Nanobody edits at the strand and helix surface of UPF0235 protein E6K71_10640

The nanobody covers a patch of the bacterial UPF0235 protein E6K71_10640 made of an exposed β-strand, its neighbouring strand, parts of two helices and the C-terminal tail. All structures and outcomes described here come from prediction rather than experiment.

Target sequence: MRLKLRVTPKSRADEIVGMREDGALHVRVSAAPESGKANDAVIRLLRQVLGLPGSAVRLKAGASSRDKWVELDGIDAAELTRRLGTDRT

Starting nanobody: QVQLVESGGGLVQAGGSLRLSCAASGFTFIPLAMGWYRQAPGKEREFVAAIRIAGGTTYYADSVKGRFTISRDNAKNTVYLQMNSLKPEDTAVYYCAVGGIGRSPSEIRFHYWGQGTQVTVSS

The two are predicted to dock like this:
């Protein structure tokens, strides 16, 4: 599935803080926005929270923007919402 | 612009019940976790209960398990705390909190707090 992100860099921690009604996520990362470090932190956070392998999370658009798009393999919108709502996966 | 508004506090006798509400506004998103903390006079603020979005996983401090129930209306960005079998030691200011999910799926970090609502339980 394709997922829209709003990313806030230079935060105190890496975390997913909210979800819009359309399924877009608000994400905070501690990394600075330059040199791809924020992008790497976002990808790692999504992998860890959603329980996906590294190849299943790919940045598709917005590499230099706070508004980003990622591709998630092996997960649909209903499963995304379910995994955000539980602590077992 | 972000605002958390608690309500439902008050004075109640031991054994009684209260229901607290917390309405979240000014967020451009639905928060992934909401919860309640409390602070009694002269004591440190302590965790009471939390709930996660969608799946509804709930967490409780041992001191309130079986007596308090947290619930959430995601459409209204509102969280509720049903407090039953109240004891004088439950007397505190109760704070609503909003947080996110960190790198561990079980990790909730609270970043926004309301101004609190007073709960007083008389013997």
């Amino acid at each position: 599935m394709r997922l829209k992100l709003r990313v806030t860099p230079k935060s105190r921690a890496d975390e997913i803080v909210g979800m819009r009604e359309d399924g877009a996520l608000h994400v905070r990362v501690s990394a600075a926005p330059e040199s791809g470090k924020a992008n790497d932190a976002v990808i790692r956070l999504l992998r860890q929270v959603l329980g996906l392998p590294g190849s299943a999370v790919r940045l598709k658009a917005g590499a230099s923007s706070r508004d980003k798009w990622v591709e998630l393999d092996g997960i649909d919108a209903a499963e995304l919402t379910r995994r955000l709502g539980t602590d077992r996966t | 612009q972000v605002q958390l508004v608690e309500s439902g506090g008050g004075l109640v006798q031991a054994g009684g019940s209260l229901r607290l509400s917390c309405a979240a506004s000014g967020f451009t998103f639905i928060p992934l976790a909401m919860g309640w903390y409390r602070q009694a006079p002269g004591k440190e603020r302590e965790f009471v209960a939390a709930i996660r979005i969608a799946g509804g996983t709930t967490y409780y401090a041992d001191s309130v398990k079986g007596r308090f129930t947290i619930s959430r209306d995601n459409a209204k960005n509102t969280v509720y705390l049903q407090m039953n079998s109240l004891k004088p030691e439950d007397t505190a200011v109760y704070y609503c909190a909003v947080g996110g999910i960190g790198r561990s799926p079980s990790e909730i970090r609270f970043h926004y707090w309301g101004q609190g609502t007073q709960v007083t339980v008389s013997s």

Residues are numbered sequentially along each chain, not by an antibody scheme. Every edit is in the binder, and each variant is compared with the parent sequence, the best design up to that point.

The first variant, I53V, shortens a CDR2 isoleucine that only grazes target Met19, Leu84 and Gly85. It ranks better and becomes the parent sequence. Val53 makes no lasting contact with the target, so the contacts do not explain the gain.

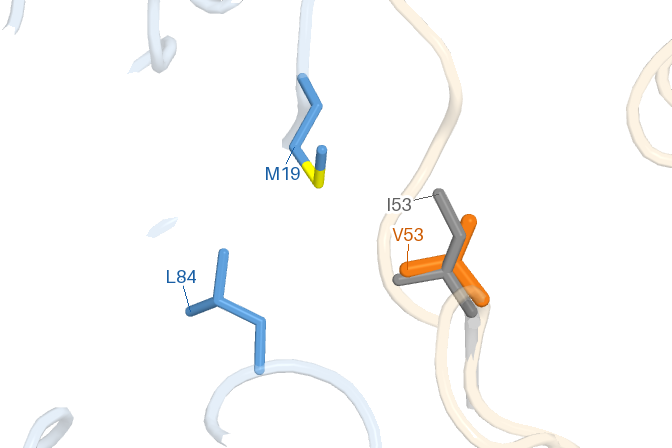
I53V near target Met19 and Leu84, with the old side chain gray, the new one orange and target residues blue. Dashes in these pictures mark polar contacts in a single prediction; the text goes by what most predictions agree on, which may be fewer bonds.

F29Y/R103P changes a CDR1 phenylalanine lying against target Val17, Gly18 and His26, and a CDR3 arginine resting on target Asp14. Computed binding goes up, and both edits are kept. Tyr29 preserves the ring's contacts, while Pro103 settles on the helix at target Leu45 and Gln48. Proline may stiffen the loop and remove a positive charge near target Arg44, although neither edit can be credited alone.

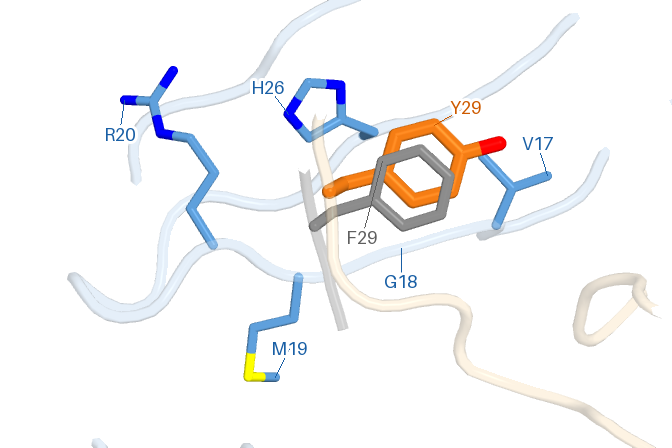
F29Y beside target Val17, Gly18 and His26.

In I30G/P105G, the edits fall on CDR1 Ile30, whose backbone hydrogen-bonds to that of target Met19, and CDR3 Pro105, which leans on target Arg88. The variant is expected to be a weaker binder. Gly30 retains the backbone bond, but Gly105 only skims the tail. Lost packing and more flexible loops are plausible costs.

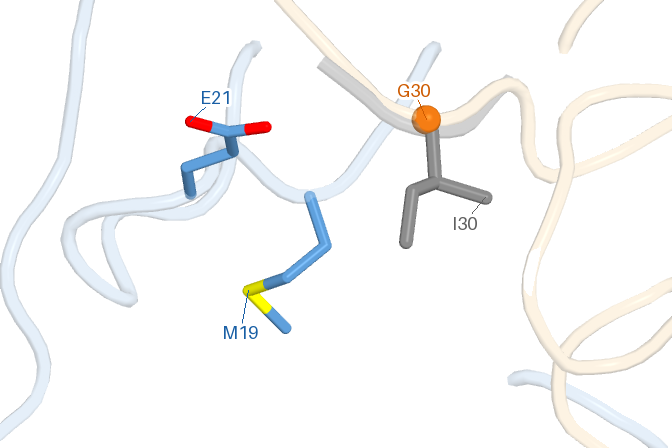
I30G near target Met19 and Glu21.

G99P/P103A replaces a CDR3 glycine that brushes target Val17 and the proline on target Leu45 and Gln48. It ranks far worse, and no reliable binding arrangement emerges. Proline may forbid a backbone shape that Gly99 allows, or alanine may loosen the loop at the helix.

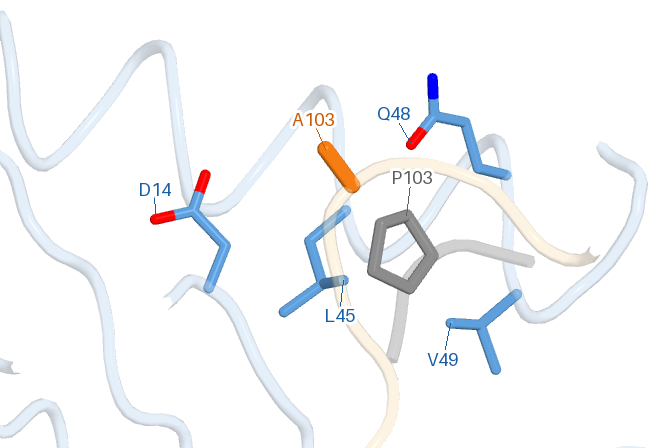
P103A near target Asp14, Leu45, Gln48 and Val49.

Y29N/Y59W alters the tyrosine over target Val17, Gly18 and His26, and the CDR2 tyrosine hydrogen-bonded to target Asp87. The pair is predicted to weaken binding greatly. Asn29 hydrogen-bonds to target His26 but no longer covers Val17 and Gly18. Trp59, lacking the hydroxyl, hardly reaches Asp87, and binder Arg52 loses its salt bridge to that residue. Damage at both sites probably contributes.

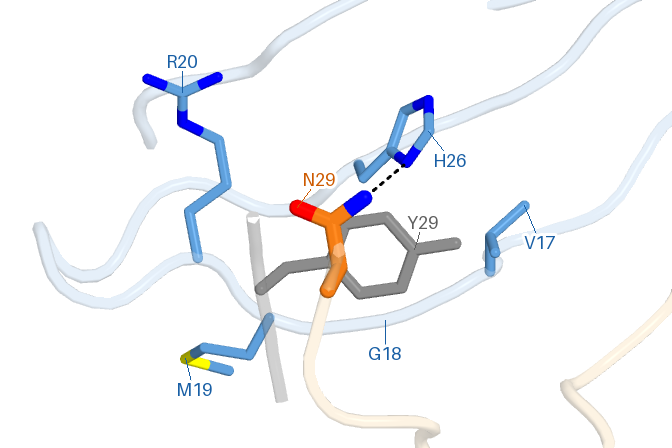
Y29N beside target Val17, Gly18 and His26.

T57F/P103V exchanges a CDR2 threonine that hydrogen-bonds to the backbone of target Gly85, along with the proline on target Leu45 and Gln48. Computed binding goes down. Phe57 lies against target Asp87 but cannot supply threonine's hydrogen bond, and Val103 holds only Gln48. Binder Arg52 also loses its bond to the target Leu84 backbone, suggesting a poorer fit at both helices.

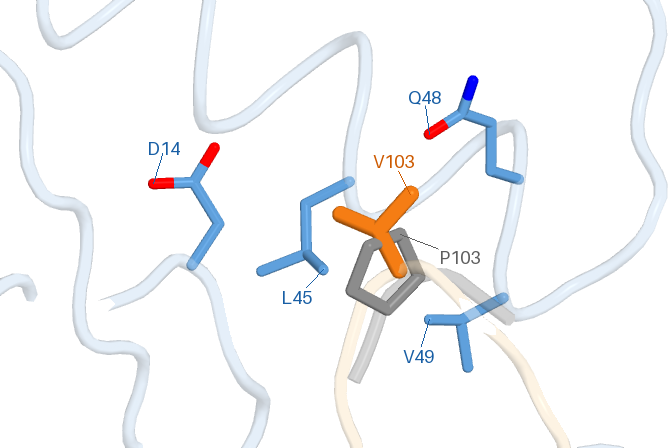
P103V near target Leu45 and Gln48.

The single edit G100K adds a long, charged side chain where CDR3 lightly touches target Ile16 and Val17. It is predicted to destabilize the complex severely, and the model finds no convincing placement for the nanobody. The adjacent binder Ile101 pairs its backbone with target Ile16, so this stretch probably needs glycine's small size or backbone freedom.

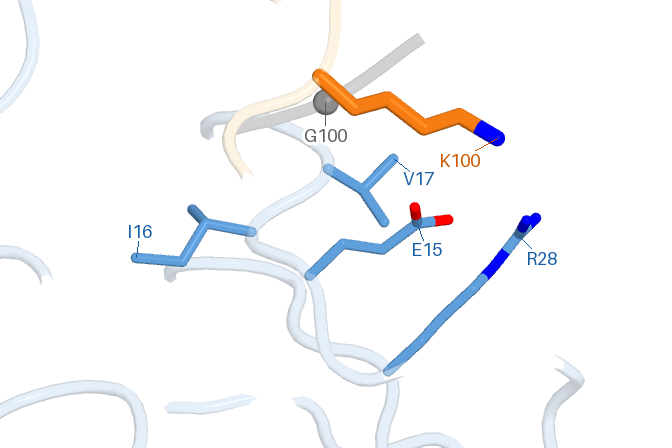
G100K near target Glu15, Ile16, Val17 and Arg28.

Y29N/I30L edits both the ring over target Val17, Gly18 and His26 and the isoleucine paired with the target Met19 backbone. This variant ranks far worse. Leu30 keeps the pairing, while Asn29 touches only target Gly18 and Met19. The bonds from binder Leu32 to target Val17 and binder Arg52 to target Leu84 disappear. Both variants carrying Asn29 fare very poorly, which points to a need for the ring, though neither isolates it.

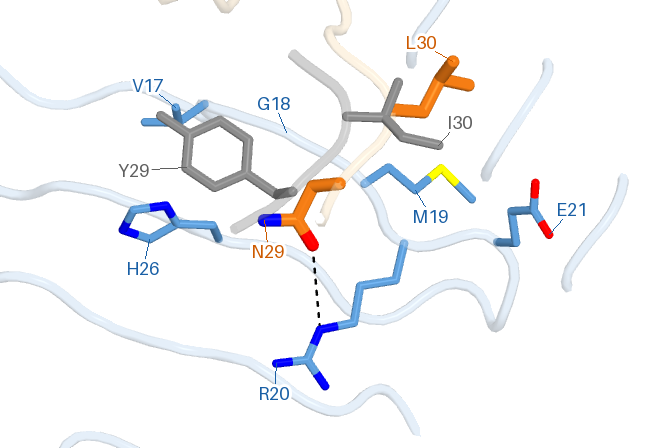
Y29N and I30L near target Val17, Gly18, Met19 and His26.

S106T/H111Y modifies a CDR3 serine at the fringe of target Asp87 and Arg88, and a CDR3 histidine hydrogen-bonded to target Glu15. A weaker binder is expected. Thr106 rests on Asp87, and Tyr111 keeps the Glu15 bond while reaching target Val17 and Arg28. However, binder Arg52 lets go of the target Leu84 backbone, so the added bulk may shift the nanobody.

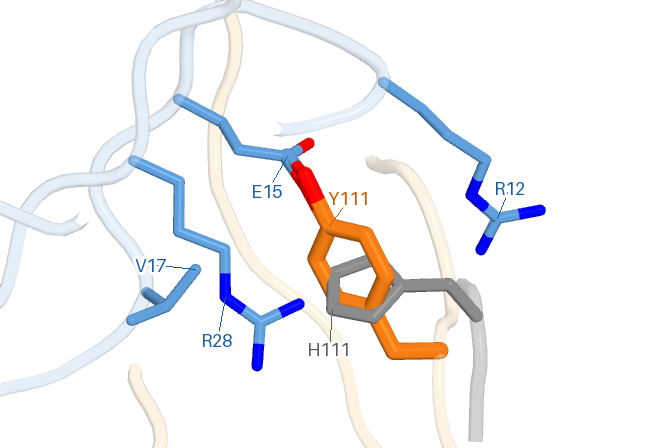
H111Y beside target Glu15, Val17 and Arg28.

G100N/P105Q replaces the glycine skimming target Ile16 and Val17 and the proline on target Arg88. Computed binding falls. Asn100 hydrogen-bonds to target Glu15, Gln105 bonds to the Arg88 backbone, and binder Arg109 gains a salt bridge to Glu15. Yet binder Tyr29 leaves target His26, and binder Leu32 and Arg52 lose their bonds to target Val17 and Leu84. The new polar contacts seem to come at the expense of the original seating.

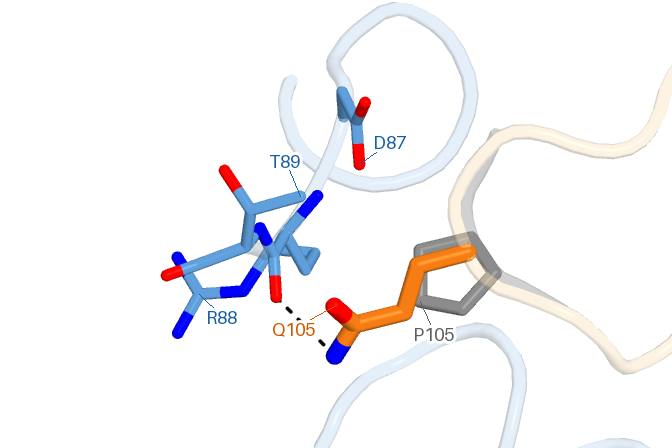
P105Q near target Asp87, Arg88 and Thr89.

V53I/A54N restores isoleucine where valine has no persistent contact, and changes the neighbouring alanine, which sits on target Leu84. The pair is predicted to strengthen binding and is carried forward. Ile53 and binder Leu32 now meet Leu84, Asn54 hydrogen-bonds to the target Thr81 backbone, and binder Thr57 bonds to the target Asp87 backbone. A closer fit to this helix end probably outweighs the loss of binder Arg52's salt bridge. Since valine ranked better earlier, the preference at position 53 seems to depend on context.

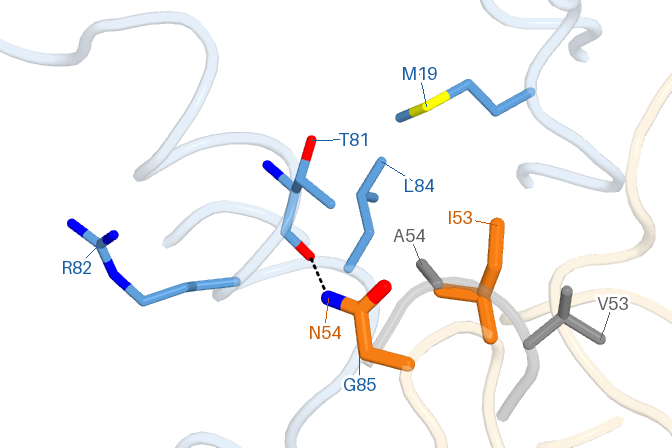
V53I and A54N near target Thr81, Leu84 and Gly85.

G99I/G102L puts hydrophobic side chains on two CDR3 glycines, the first grazing target Val17 and the second target Asp14, Glu15, Leu45 and Val49. Computed binding goes down sharply, with no dependable model of the complex. The loop may have too little room between strand and helix, or may need conformations that glycine reaches most easily.

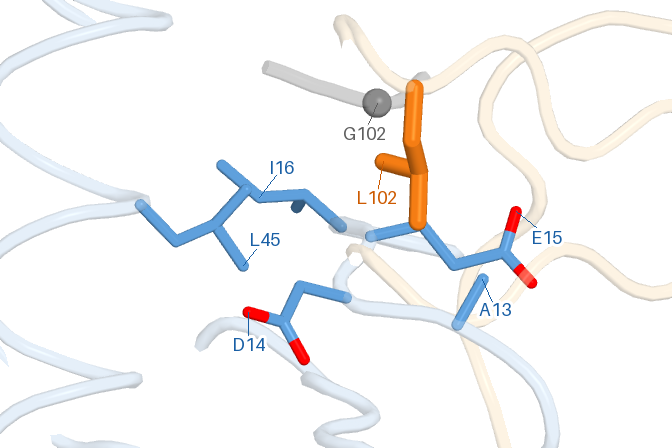
G102L laid onto the parent sequence's pose, near target Asp14, Glu15, Ile16 and Leu45.

G56Y/T57R changes a CDR2 glycine just touching target Gly85 and the threonine bonded to the target Asp87 backbone. It ranks about the same, and the parent sequence stays. Tyr56 finds no stable partner, while Arg57 lies along target Thr86 and forms a salt bridge with Asp87. That gain may be offset by binder Arg52 losing its bond to target Leu84.

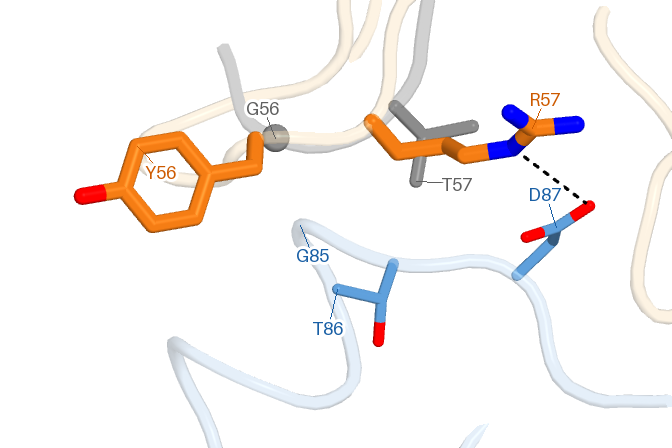
G56Y and T57R near target Gly85, Thr86 and Asp87.

L32I/R109Y alters the CDR1 leucine that contacts target Ile16, Val17, Gly18 and Leu84, and the CDR3 arginine on target Ala13. Computed binding is essentially unchanged, and neither edit is retained. Ile32 reproduces leucine's contacts, including the backbone bond to Val17, and Tyr109 covers target Ala13 and Glu15. A similar hydrophobic side chain appears to serve equally well at position 32.

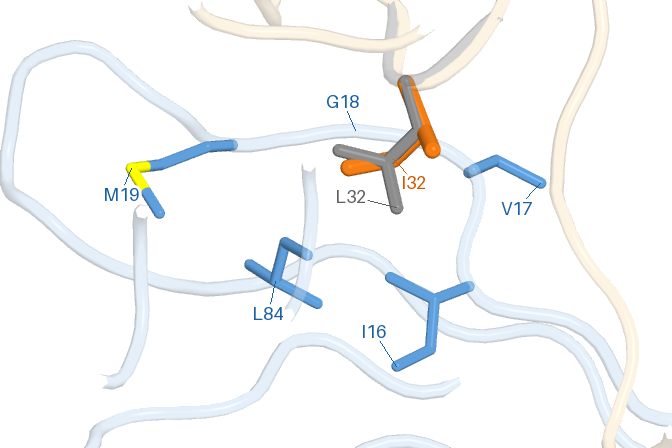
L32I against target Ile16, Val17, Gly18 and Leu84.

R52K/H111N replaces the CDR2 arginine bonded to the backbones of target Leu84 and Thr86, and the histidine on target Glu15 and Arg28. The variant ranks level with the parent sequence, which remains in place. Asn111 keeps the Glu15 hydrogen bond, but Lys52 merely rests on target Gly85, and binder Leu32 and Ile53 leave Leu84. The contacts do not explain why these losses cost so little.

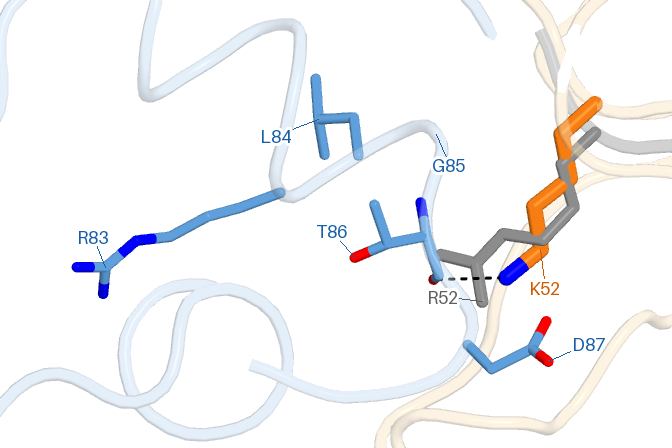
R52K near target Leu84, Gly85, Thr86 and Asp87.

S104R changes a CDR3 serine that has no regular contact with the target. It is predicted to stabilize the complex and joins the parent sequence. Arg104 makes no regular contact either, but binder Arg52 regains its salt bridge to target Asp87, and the backbone of binder Ser106 bonds to the same aspartate. The effect is presumably indirect, perhaps through loop shape.

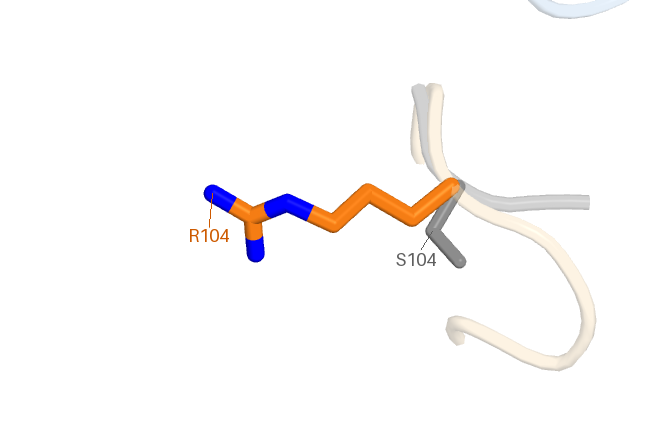
S104R, with no target residue close enough to be drawn.

R52I/P103L removes the arginine that engages target Leu84, Gly85 and Asp87, and the proline on target Leu45 and Gln48. It is expected to be a weaker binder. Leu103 extends its contacts to target Asp14 and Arg44, whereas Ile52 keeps only Gly85, and binder Thr57 shifts from Asp87 to Gly85. Wider packing apparently cannot make up for lost polar bonds or proline's rigidity.

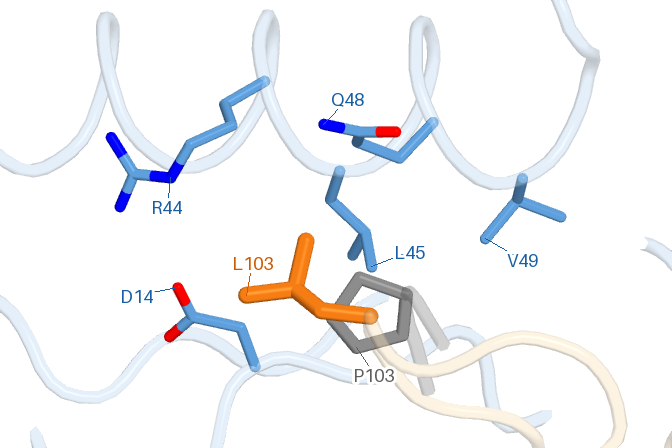
P103L near target Asp14, Arg44, Leu45 and Gln48.

I30F/P105E edits the isoleucine paired with target Met19 and the proline against target Arg88. It ranks worse. Phe30 keeps the backbone bond and reaches target Glu21, but Glu105 forms no salt bridge with Arg88 and scarcely meets it. Binder Thr57 and Ser106 both lose contacts with target Asp87, suggesting that proline helps position the loop against the tail.

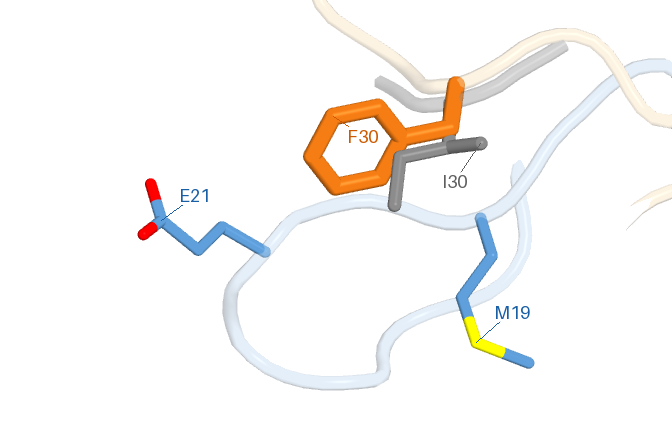
I30F near target Met19 and Glu21.

The best design overall is the one produced by S104R. It carries F29Y/A54N/R103P/S104R relative to the start, ranks far better, and has a confidently predicted interface.

Final nanobody: QVQLVESGGGLVQAGGSLRLSCAASGFTYIPLAMGWYRQAPGKEREFVAAIRINGGTTYYADSVKGRFTISRDNAKNTVYLQMNSLKPEDTAVYYCAVGGIGPRPSEIRFHYWGQGTQVTVSS

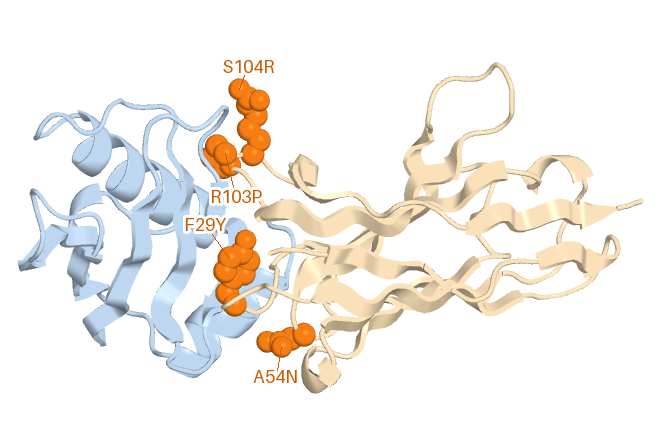
The final complex, with the target pale blue, the binder pale orange and side chains that differ from the start as orange spheres.

The predictions favor a binder that pairs its backbone with the target's exposed strand, through binder Ile101, Leu32 and Ile30 against target Ile16, Val17 and Met19. Around this pairing, they favor an aromatic ring at binder position 29 over target Gly18 and His26, leucine or isoleucine at 32 toward target Leu84, and a modest hydrogen-bonding side chain at 111 for target Glu15. At the C-terminal helix and tail, binder Ile53 meets target Leu84, while the polar binder residues Arg52, Thr57, Tyr59 and Ser106 engage target Asp87 and the nearby backbone, with lysine appearing tolerable at 52. In CDR3, the preferred pattern is glycine at 99, 100 and 102, proline at 103 and 105 against target Leu45, Gln48 and Arg88, and arginine at 104. Although most evidence comes from paired edits, the predictions argue against filling those glycines, replacing the prolines, shrinking the ring at 29, putting hydrophobic residues at 52 or 57, or adding contacts that disturb the strand pairing.